How does a small helical protein take hold of a surface where oily and polar groups lie side by side? This site on a bacterial secondary thiamine-phosphate synthase enzyme mixes leucines, methionines and tyrosines with acidic side chains and loop backbone. Covering nonpolar atoms is generally favorable, but a polar group stripped of water needs a new partner.

The target sequence is: MTAQFSRGMEITMTHEEKKTAKIVEELTMFFFALEASYIDTRIERRENEVTIRLEADFNPAFAEKLSHLDHYLNGQKNDGMGDIYWELAGSGDPGETSQLLLVGMMIDRAVIELGENRVKLTMYRSV

The starting design, a 92-residue minibinder, is: MTIKEVMSKNKKRILKFMKKKGFNELAEEVLIVFLKILAKKYKDPKFRKKIVRLLRRFMKMNLKENGKDTKENKKIVDKLVDDLEKDLKKLN

This is the structural model for those sequences.
């Protein structure tokens, strides 16, 4: 909850908005590195939750990079370190599975639908 | 030493400490992420210093989460991280 125009002509983002934007940025770059021809993203903000939906295709030659999505996105996490993960995200190369691990550390859980050359992710963050 | 040898050496030392102090498997995977990032850009002193600072903070916060953030353990973390940074500077 931030009153953007209360700061005159400047618009600032809350910490939670910046984290959400970072997650989308990292996933977008990841799927570009997998040669996606389309990436659809929808962000739904509710009072206490943000939902991030992503659908993308990818070159099947890179399917191995997605073989452990559940491990990366749904592993046990510690919320107290989110700021460290946020600063570390984007410091690596696009398309590295380590970036998926960092995204996973910034979300609560994901529902994953993985096909041969398509994927749908629904990611949840409590706010 | 090569960048690969520096990273292999420091990875082993840091992982041994992490296992002794009860860091979980995900924390060990995050260490690997730190090291991969450092290996790609270790020659940039500002970047190297930033990532090393984040790693130090990460390890100390994990000690605290596990109830093992004693003065002695924090000094060991500082030495492990300082030695890694020193090794990377020698490769520059």
């Amino acid at each position: 909850m931030t009153a953007q125009f209360s700061r005159g002509m400047e618009i600032t983002m809350t910490h939670e908005e910046k984290k959400t934007a970072k997650i989308v940025e990292e996933l977008t770059m990841f799927f570009f590195a997998l040669e996606a021809s389309y990436i659809d993203t929808r962000i739904e903000r509710r009072e206490n939750e943000v939902t991030i939906r992503l659908e993308a295709d990818f070159n099947p030659a890179f399917a191995e990079k997605l073989s452990h999505l559940d491990h990366y996105l749904n592993g046990q996490k510690n919320d107290g370190m989110g700021d460290i993960y946020w600063e570390l995200a984007g410091s690596g190369d696009p398309g590295e599975t380590s970036q998926l691990l960092l995204v996973g550390m910034m979300i609560d859980r994901a529902v994953i639908e993985l096909g041969e050359n398509r994927v749908k992710l629904t990611m949840y963050r409590s706010v | 030493m090569t960048i690969k040898e520096v990273m292999s050496k420091n990875k082993k030392r840091i992982l041994k400490f992490m296992k002794k102090k009860g860091f979980n498997e995900l924390a060990e995977e995050v260490l690997i992420v730190f090291l991969k990032i450092l290996a790609k850009k270790y020659k940039d002193p500002k970047f190297r210093k930033k990532i090393v600072r984040l790693l130090r903070r990460f390890m100390k916060m994990n000690l605290k989460e596990n109830g093992k953030d004693t003065k002695e353990n924090k000094k060991i973390v500082d030495k492990l991280v300082d030695d890694l940074e020193k090794d990377l500077k020698k490769l520059n």

The binder meets the site through its second and third helices. Each mutant is made from the best design so far, called the parent. All structures and binding effects here are computational estimates that only experiments could confirm.

What happens when K50R exchanges one positive side chain for another in the binder's third helix? The mutant scores about level with the parent. K50 only grazes target E87, and arginine does no more than brush E87 and S91, so its larger head group seems to find little to hold. K50 stays.

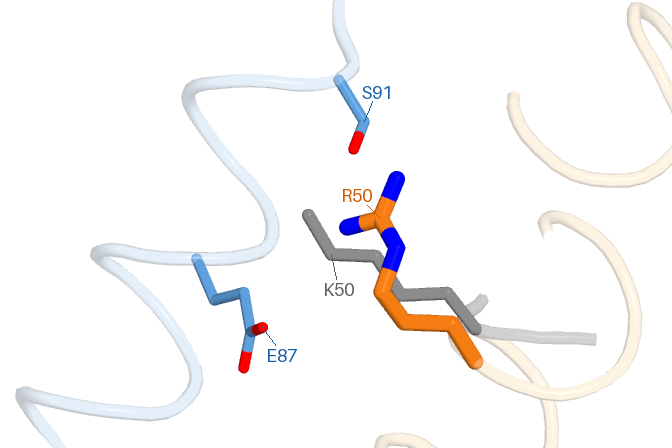
K50R is shown near target E87 and S91, with the old side chain gray, the new one orange and target residues blue. Throughout, dashed lines are the polar contacts of just the one model drawn; the description keeps to bonds found in a majority of the models.

How does the binder respond to V30Q in helix 2 together with F47D in helix 3? Predicted affinity falls, and neither is kept. V30 rests against target Y85 and L101, whereas glutamine lies against L101 and M105. Aspartate gives up the contact F47 makes with target S91, and other contacts shift along both helices. Both substitutions replace nonpolar packing groups with polar ones, so either could be responsible.

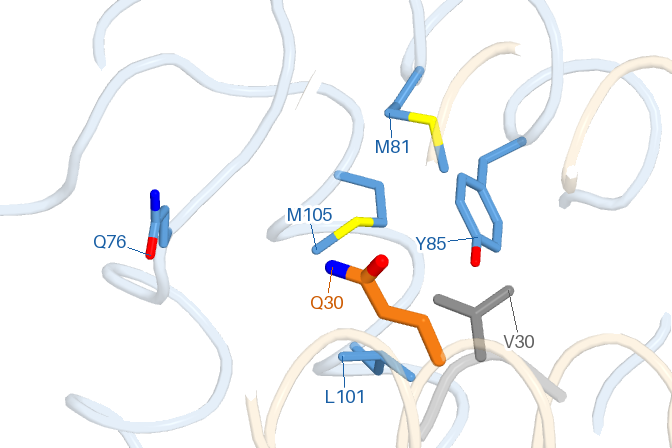
V30Q is shown among target Q76, M81, Y85, L101 and M105.

What about K49E and N62H, both in helix 3? Predicted affinity hardly moves, and the parent stands. Position 49 has no steady target contact with either charge, and histidine sits against target M81 as asparagine does. Binder V33 loses touch with target L88, and binder F58 with M81, at no evident net cost.

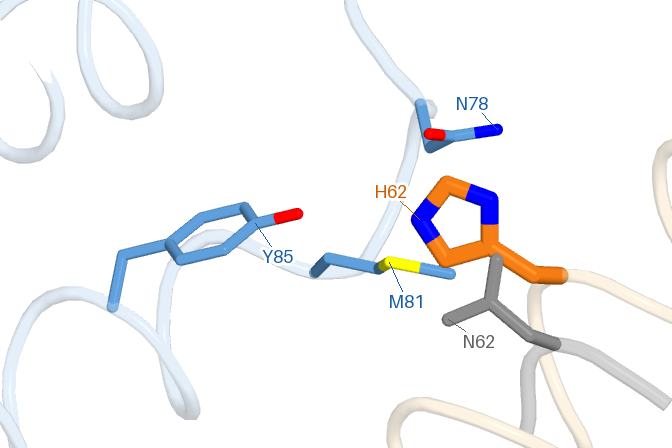
N62H appears beside target N78, M81 and Y85.

Where do F34Y in helix 2 and L54V in helix 3 leave the design? It scores below the parent, and both are dropped. In the parent, F34 covers target L88 and L54 leans on target E87. The mutant cannot be placed with confidence, so its contacts are unknown. An added hydroxyl may suit a leucine neighbor poorly, or the shorter valine may lose reach.

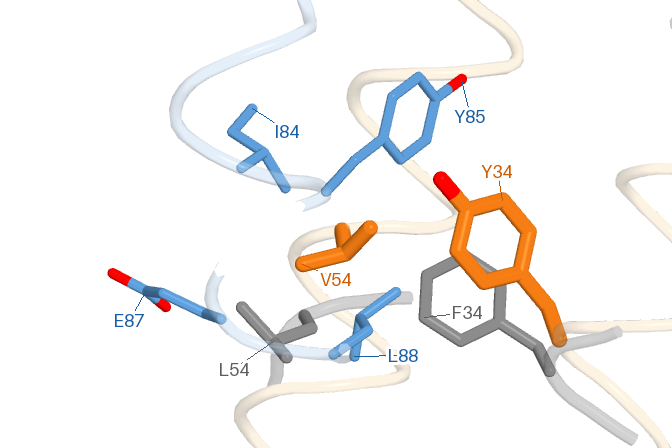
L54V and F34Y are drawn with target I84, Y85, E87 and L88.

What does M61L do on its own in helix 3? The two designs score about the same, so M61 remains. Methionine spans target M81 and I84, while the branched leucine reaches only M81. This position's contact with I84 therefore appears dispensable.

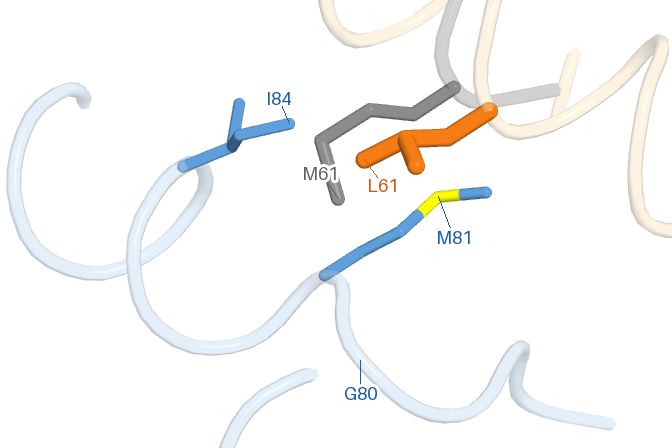
M61L is shown with target G80, M81 and I84.

Suppose F34M removes a ring from helix 2 while R57F adds one to helix 3: what follows? Predicted affinity falls, and the parent is retained. F34 ordinarily meets target L88 and R57 lies along target I84, but no reliable arrangement emerges for the mutant. Both mutants that replace F34 lose ground, which suggests its ring matters, though neither isolates it.

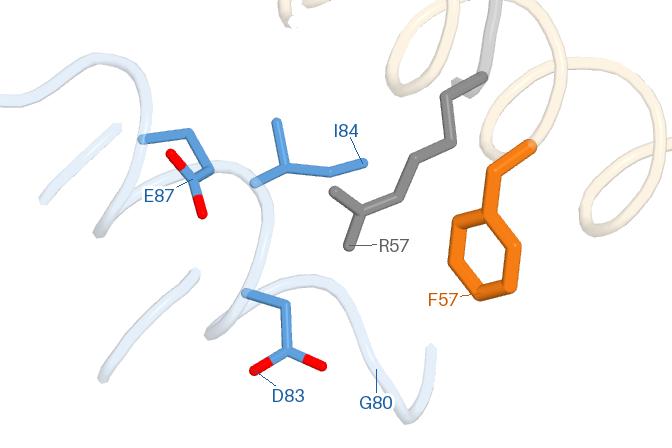
R57F appears near target G80, D83, I84 and E87.

How do F58W and E65A, both in helix 3, fare? This mutant scores above the parent and replaces it. F58 packs against target M81, I84 and Y85. Tryptophan lets go of M81, keeps the others and adds a hydrogen bond to Y85, while alanine still touches target N78 as glutamate does. Elsewhere, binder N24 gains a hydrogen bond to the backbone of target Q76, and binder E29 now bonds to and packs against target Y72. An indole offers both a broad face and an NH donor, a plausible match for tyrosine, but E65A may share the credit.

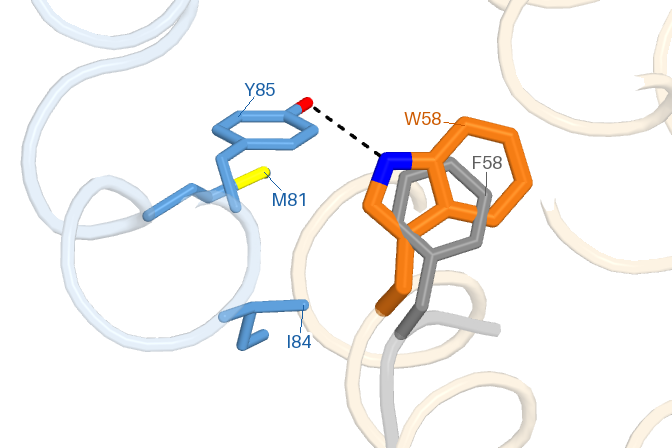
F58W is drawn with target M81, I84 and Y85.

With W58 and A65 in place, what comes of K40T in helix 2 and L54E in helix 3? Predicted affinity falls steeply, and both are discarded. The parent's K40 hydrogen-bonds to the backbone of target D93, and its L54 rests on target E87. The mutant's placement is uncertain, but removing a positive charge and adding a negative one beside these acidic residues could well be unfavorable.

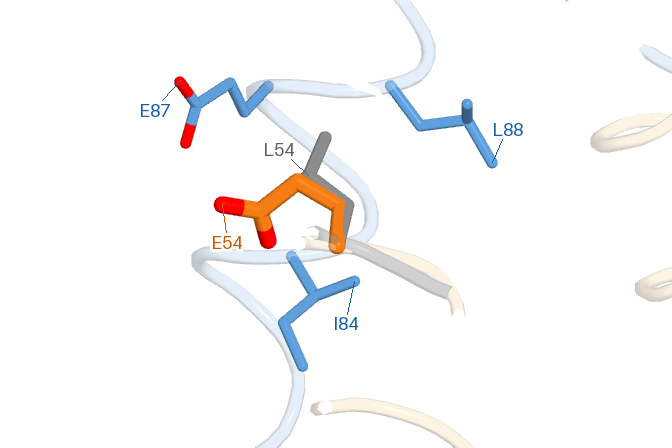
L54E, laid onto the parent's pose, is shown with target I84, E87 and L88.

What if E29K reverses a charge in helix 2 while K50F removes one in helix 3? The mutant scores below the parent and is set aside. Lysine at 29 keeps the hydrogen bond to target H71 but loses glutamate's hold on Y72. Phenylalanine packs against target E87 much as K50 does, while binder R53 loses its salt bridge to E87 and binder L26 leaves target L101. The cost could lie in either region.

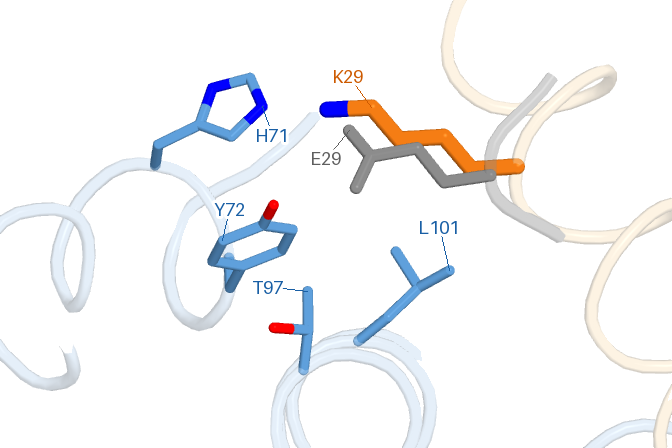
E29K appears among target H71, Y72, T97 and L101.

What is the effect of N24S, in a binder loop, combined with V30E? Predicted affinity falls, leaving the parent in place. The shorter serine loses asparagine's hydrogen bond and packing with target Q76. Glutamate at 30 keeps valine's contact with target Y85 and even hydrogen-bonds to it, but gives up L101, and binder E29 parts from target Y72. A new hydrogen bond may not repay the cost of putting a charge in nonpolar surroundings, although the loop change could also contribute.

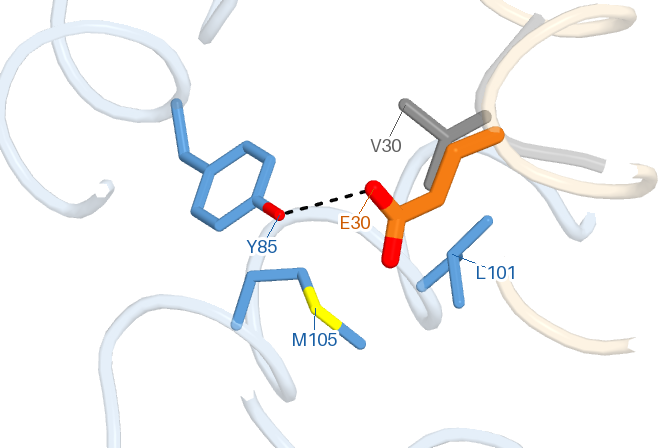
V30E is shown with target Y85, L101 and M105.

And if E29K is paired with L26E, also in helix 2? The result is roughly a tie, and the parent is unchanged. L26 touches target H71, G75, L101 and M105, whereas glutamate touches G75 and Q76. Lysine at 29 loses the bonds to target H71 and Y72 and merely skims L101. Binder K40 and L54 gain packing on target D93 and L88, respectively, while other contacts disappear. The contacts do not readily explain the tie, which cautions against calling L26 or E29 essential.

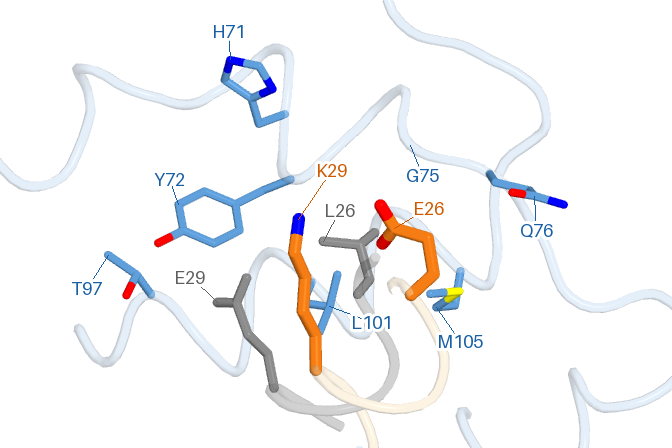
L26E and E29K are drawn with target H71, Y72, G75, Q76, L101 and M105.

How does helix 2 take E29W with K40E? The mutant scores far below the parent and goes no further. Tryptophan only grazes target Y72 and L101, forfeiting glutamate's hydrogen bonds to H71 and Y72. The binder also loses its bond to the target Q76 backbone and contacts with N78. Glutamate at 40 retains the backbone bond to target D93, but now sets one acid beside another. Repulsion there is a reasonable suspect, though the pairing prevents a firm assignment.

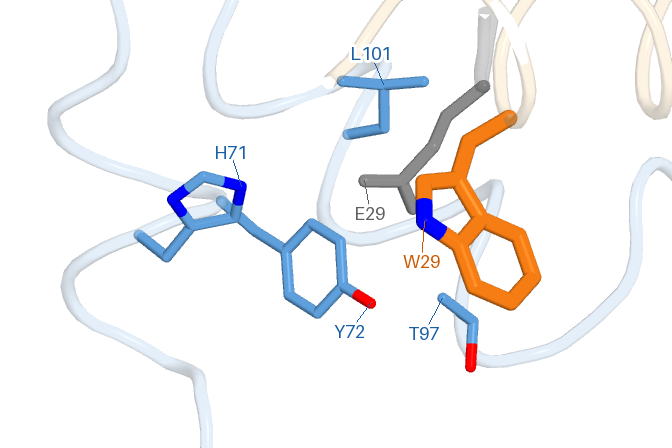
E29W appears with target H71, Y72, T97 and L101.

What happens when I37L simply moves a side-chain branch in helix 2? Predicted affinity rises, and this mutant becomes the parent. Isoleucine contacts target L88 and S91, leucine only S91, and some packing by binder E29 and V33 is lost too. The gain belongs to this substitution, yet the contacts do not account for it. Leucine's greater preference for helices is one possible reason.

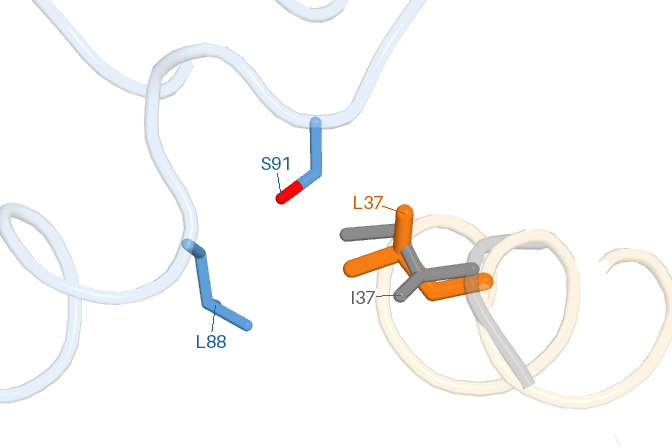
I37L is shown beside target L88 and S91.

What do L31F in helix 2 and M61E in helix 3 bring? Together they score above the parent, and both are carried forward. Position 31 has no steady target contact before or after, and glutamate lies against target M81 as methionine does. Binder E29 gains packing on target H71, and binder V30 on target M105. Phenylalanine might adjust how helix 2 sits, but the two effects cannot be separated.

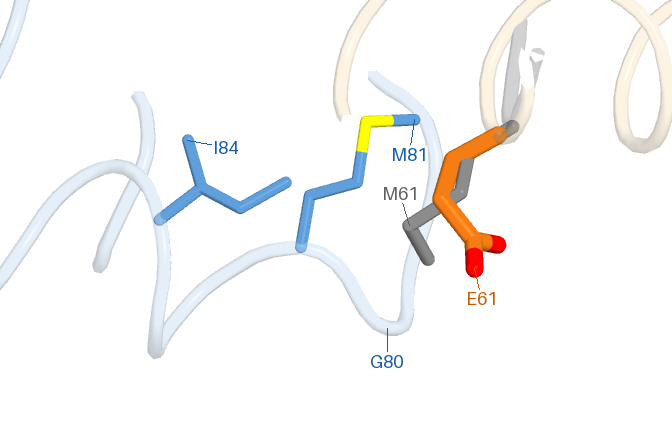
M61E is drawn with target G80, M81 and I84.

How about T70S, in a binder loop? Predicted affinity is essentially unchanged, and T70 stays. Neither residue makes steady contact with the target, so the missing methyl group probably matters little to the interface.

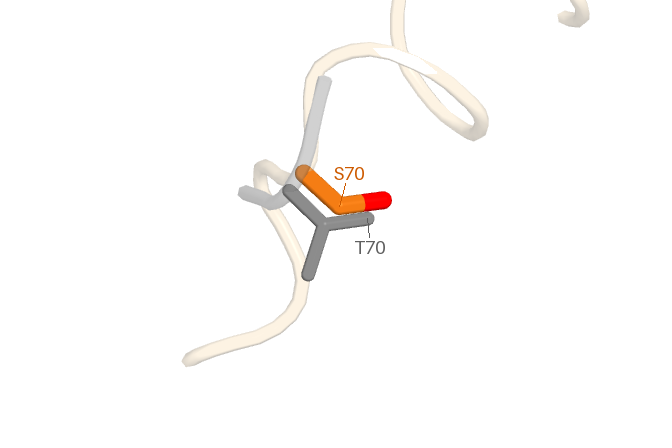
T70S is shown with no target residue close enough to draw.

What results from V30R and L37H in helix 2? Predicted affinity falls sharply, and the parent holds. Its V30 nestles against target Y85, L101 and M105, and its L37 against S91, while the mutant has no dependable modelled position. Glutamine, glutamate and arginine at 30 all accompany losses, suggesting that this patch prefers a compact nonpolar residue, though each comes with a second substitution.

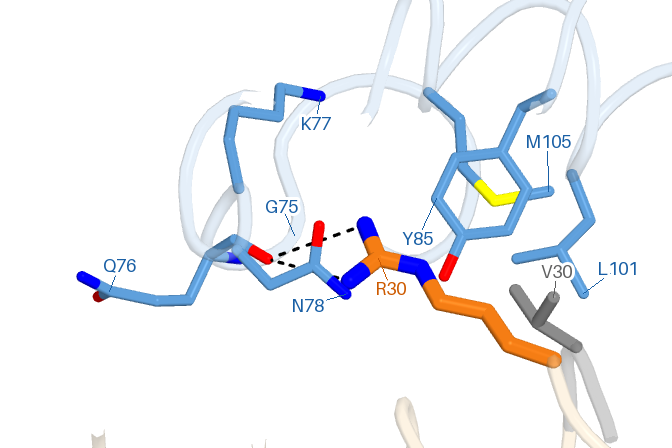
V30R appears with target residues including Q76, Y85, L101 and M105.

The best design overall carries L31F, I37L, F58W, M61E and E65A. It scores far above the starting design, and its interface is predicted with confidence.

Its sequence is: MTIKEVMSKNKKRILKFMKKKGFNELAEEVFIVFLKLLAKKYKDPKFRKKIVRLLRRWMKENLKANGKDTKENKKIVDKLVDDLEKDLKKLN

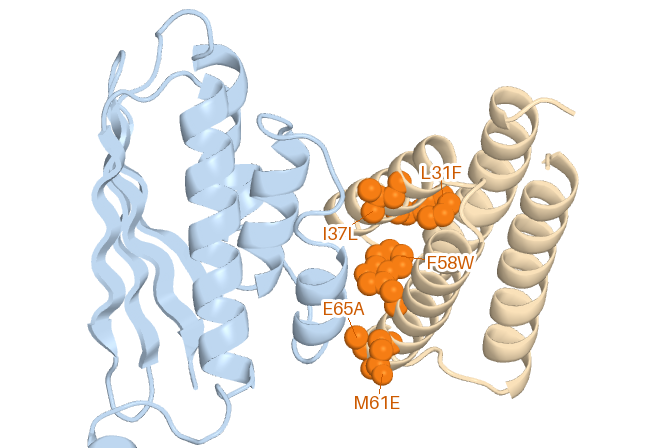
The final complex shows the target in pale blue and the binder in pale orange, with side chains that differ from the start as orange spheres.

What, then, does this target want from a binder? The predictions favor a nonpolar center: compact V30 against target Y85, L101 and M105, aromatic F34 on target L88, leucine at 37 by target S91, and L54 along target I84 and E87. They favor W58, adopted alongside A65, for a ring that can both pack against and hydrogen-bond to target Y85.

Around that center, the favored design pairs binder K40 and K50 with target D93 and E87, and hydrogen-bonds binder N24, E29 and N62 to the target's Q76 backbone, H71 and N78, respectively. Binder position 61 accepts varied side chains, and position 26 seems more forgiving than its packing suggests. Judging from paired substitutions, the predictions argue against polar or charged residues at binder position 30, against replacing F34, and against acids at 40 or 54, where the target is already negatively charged.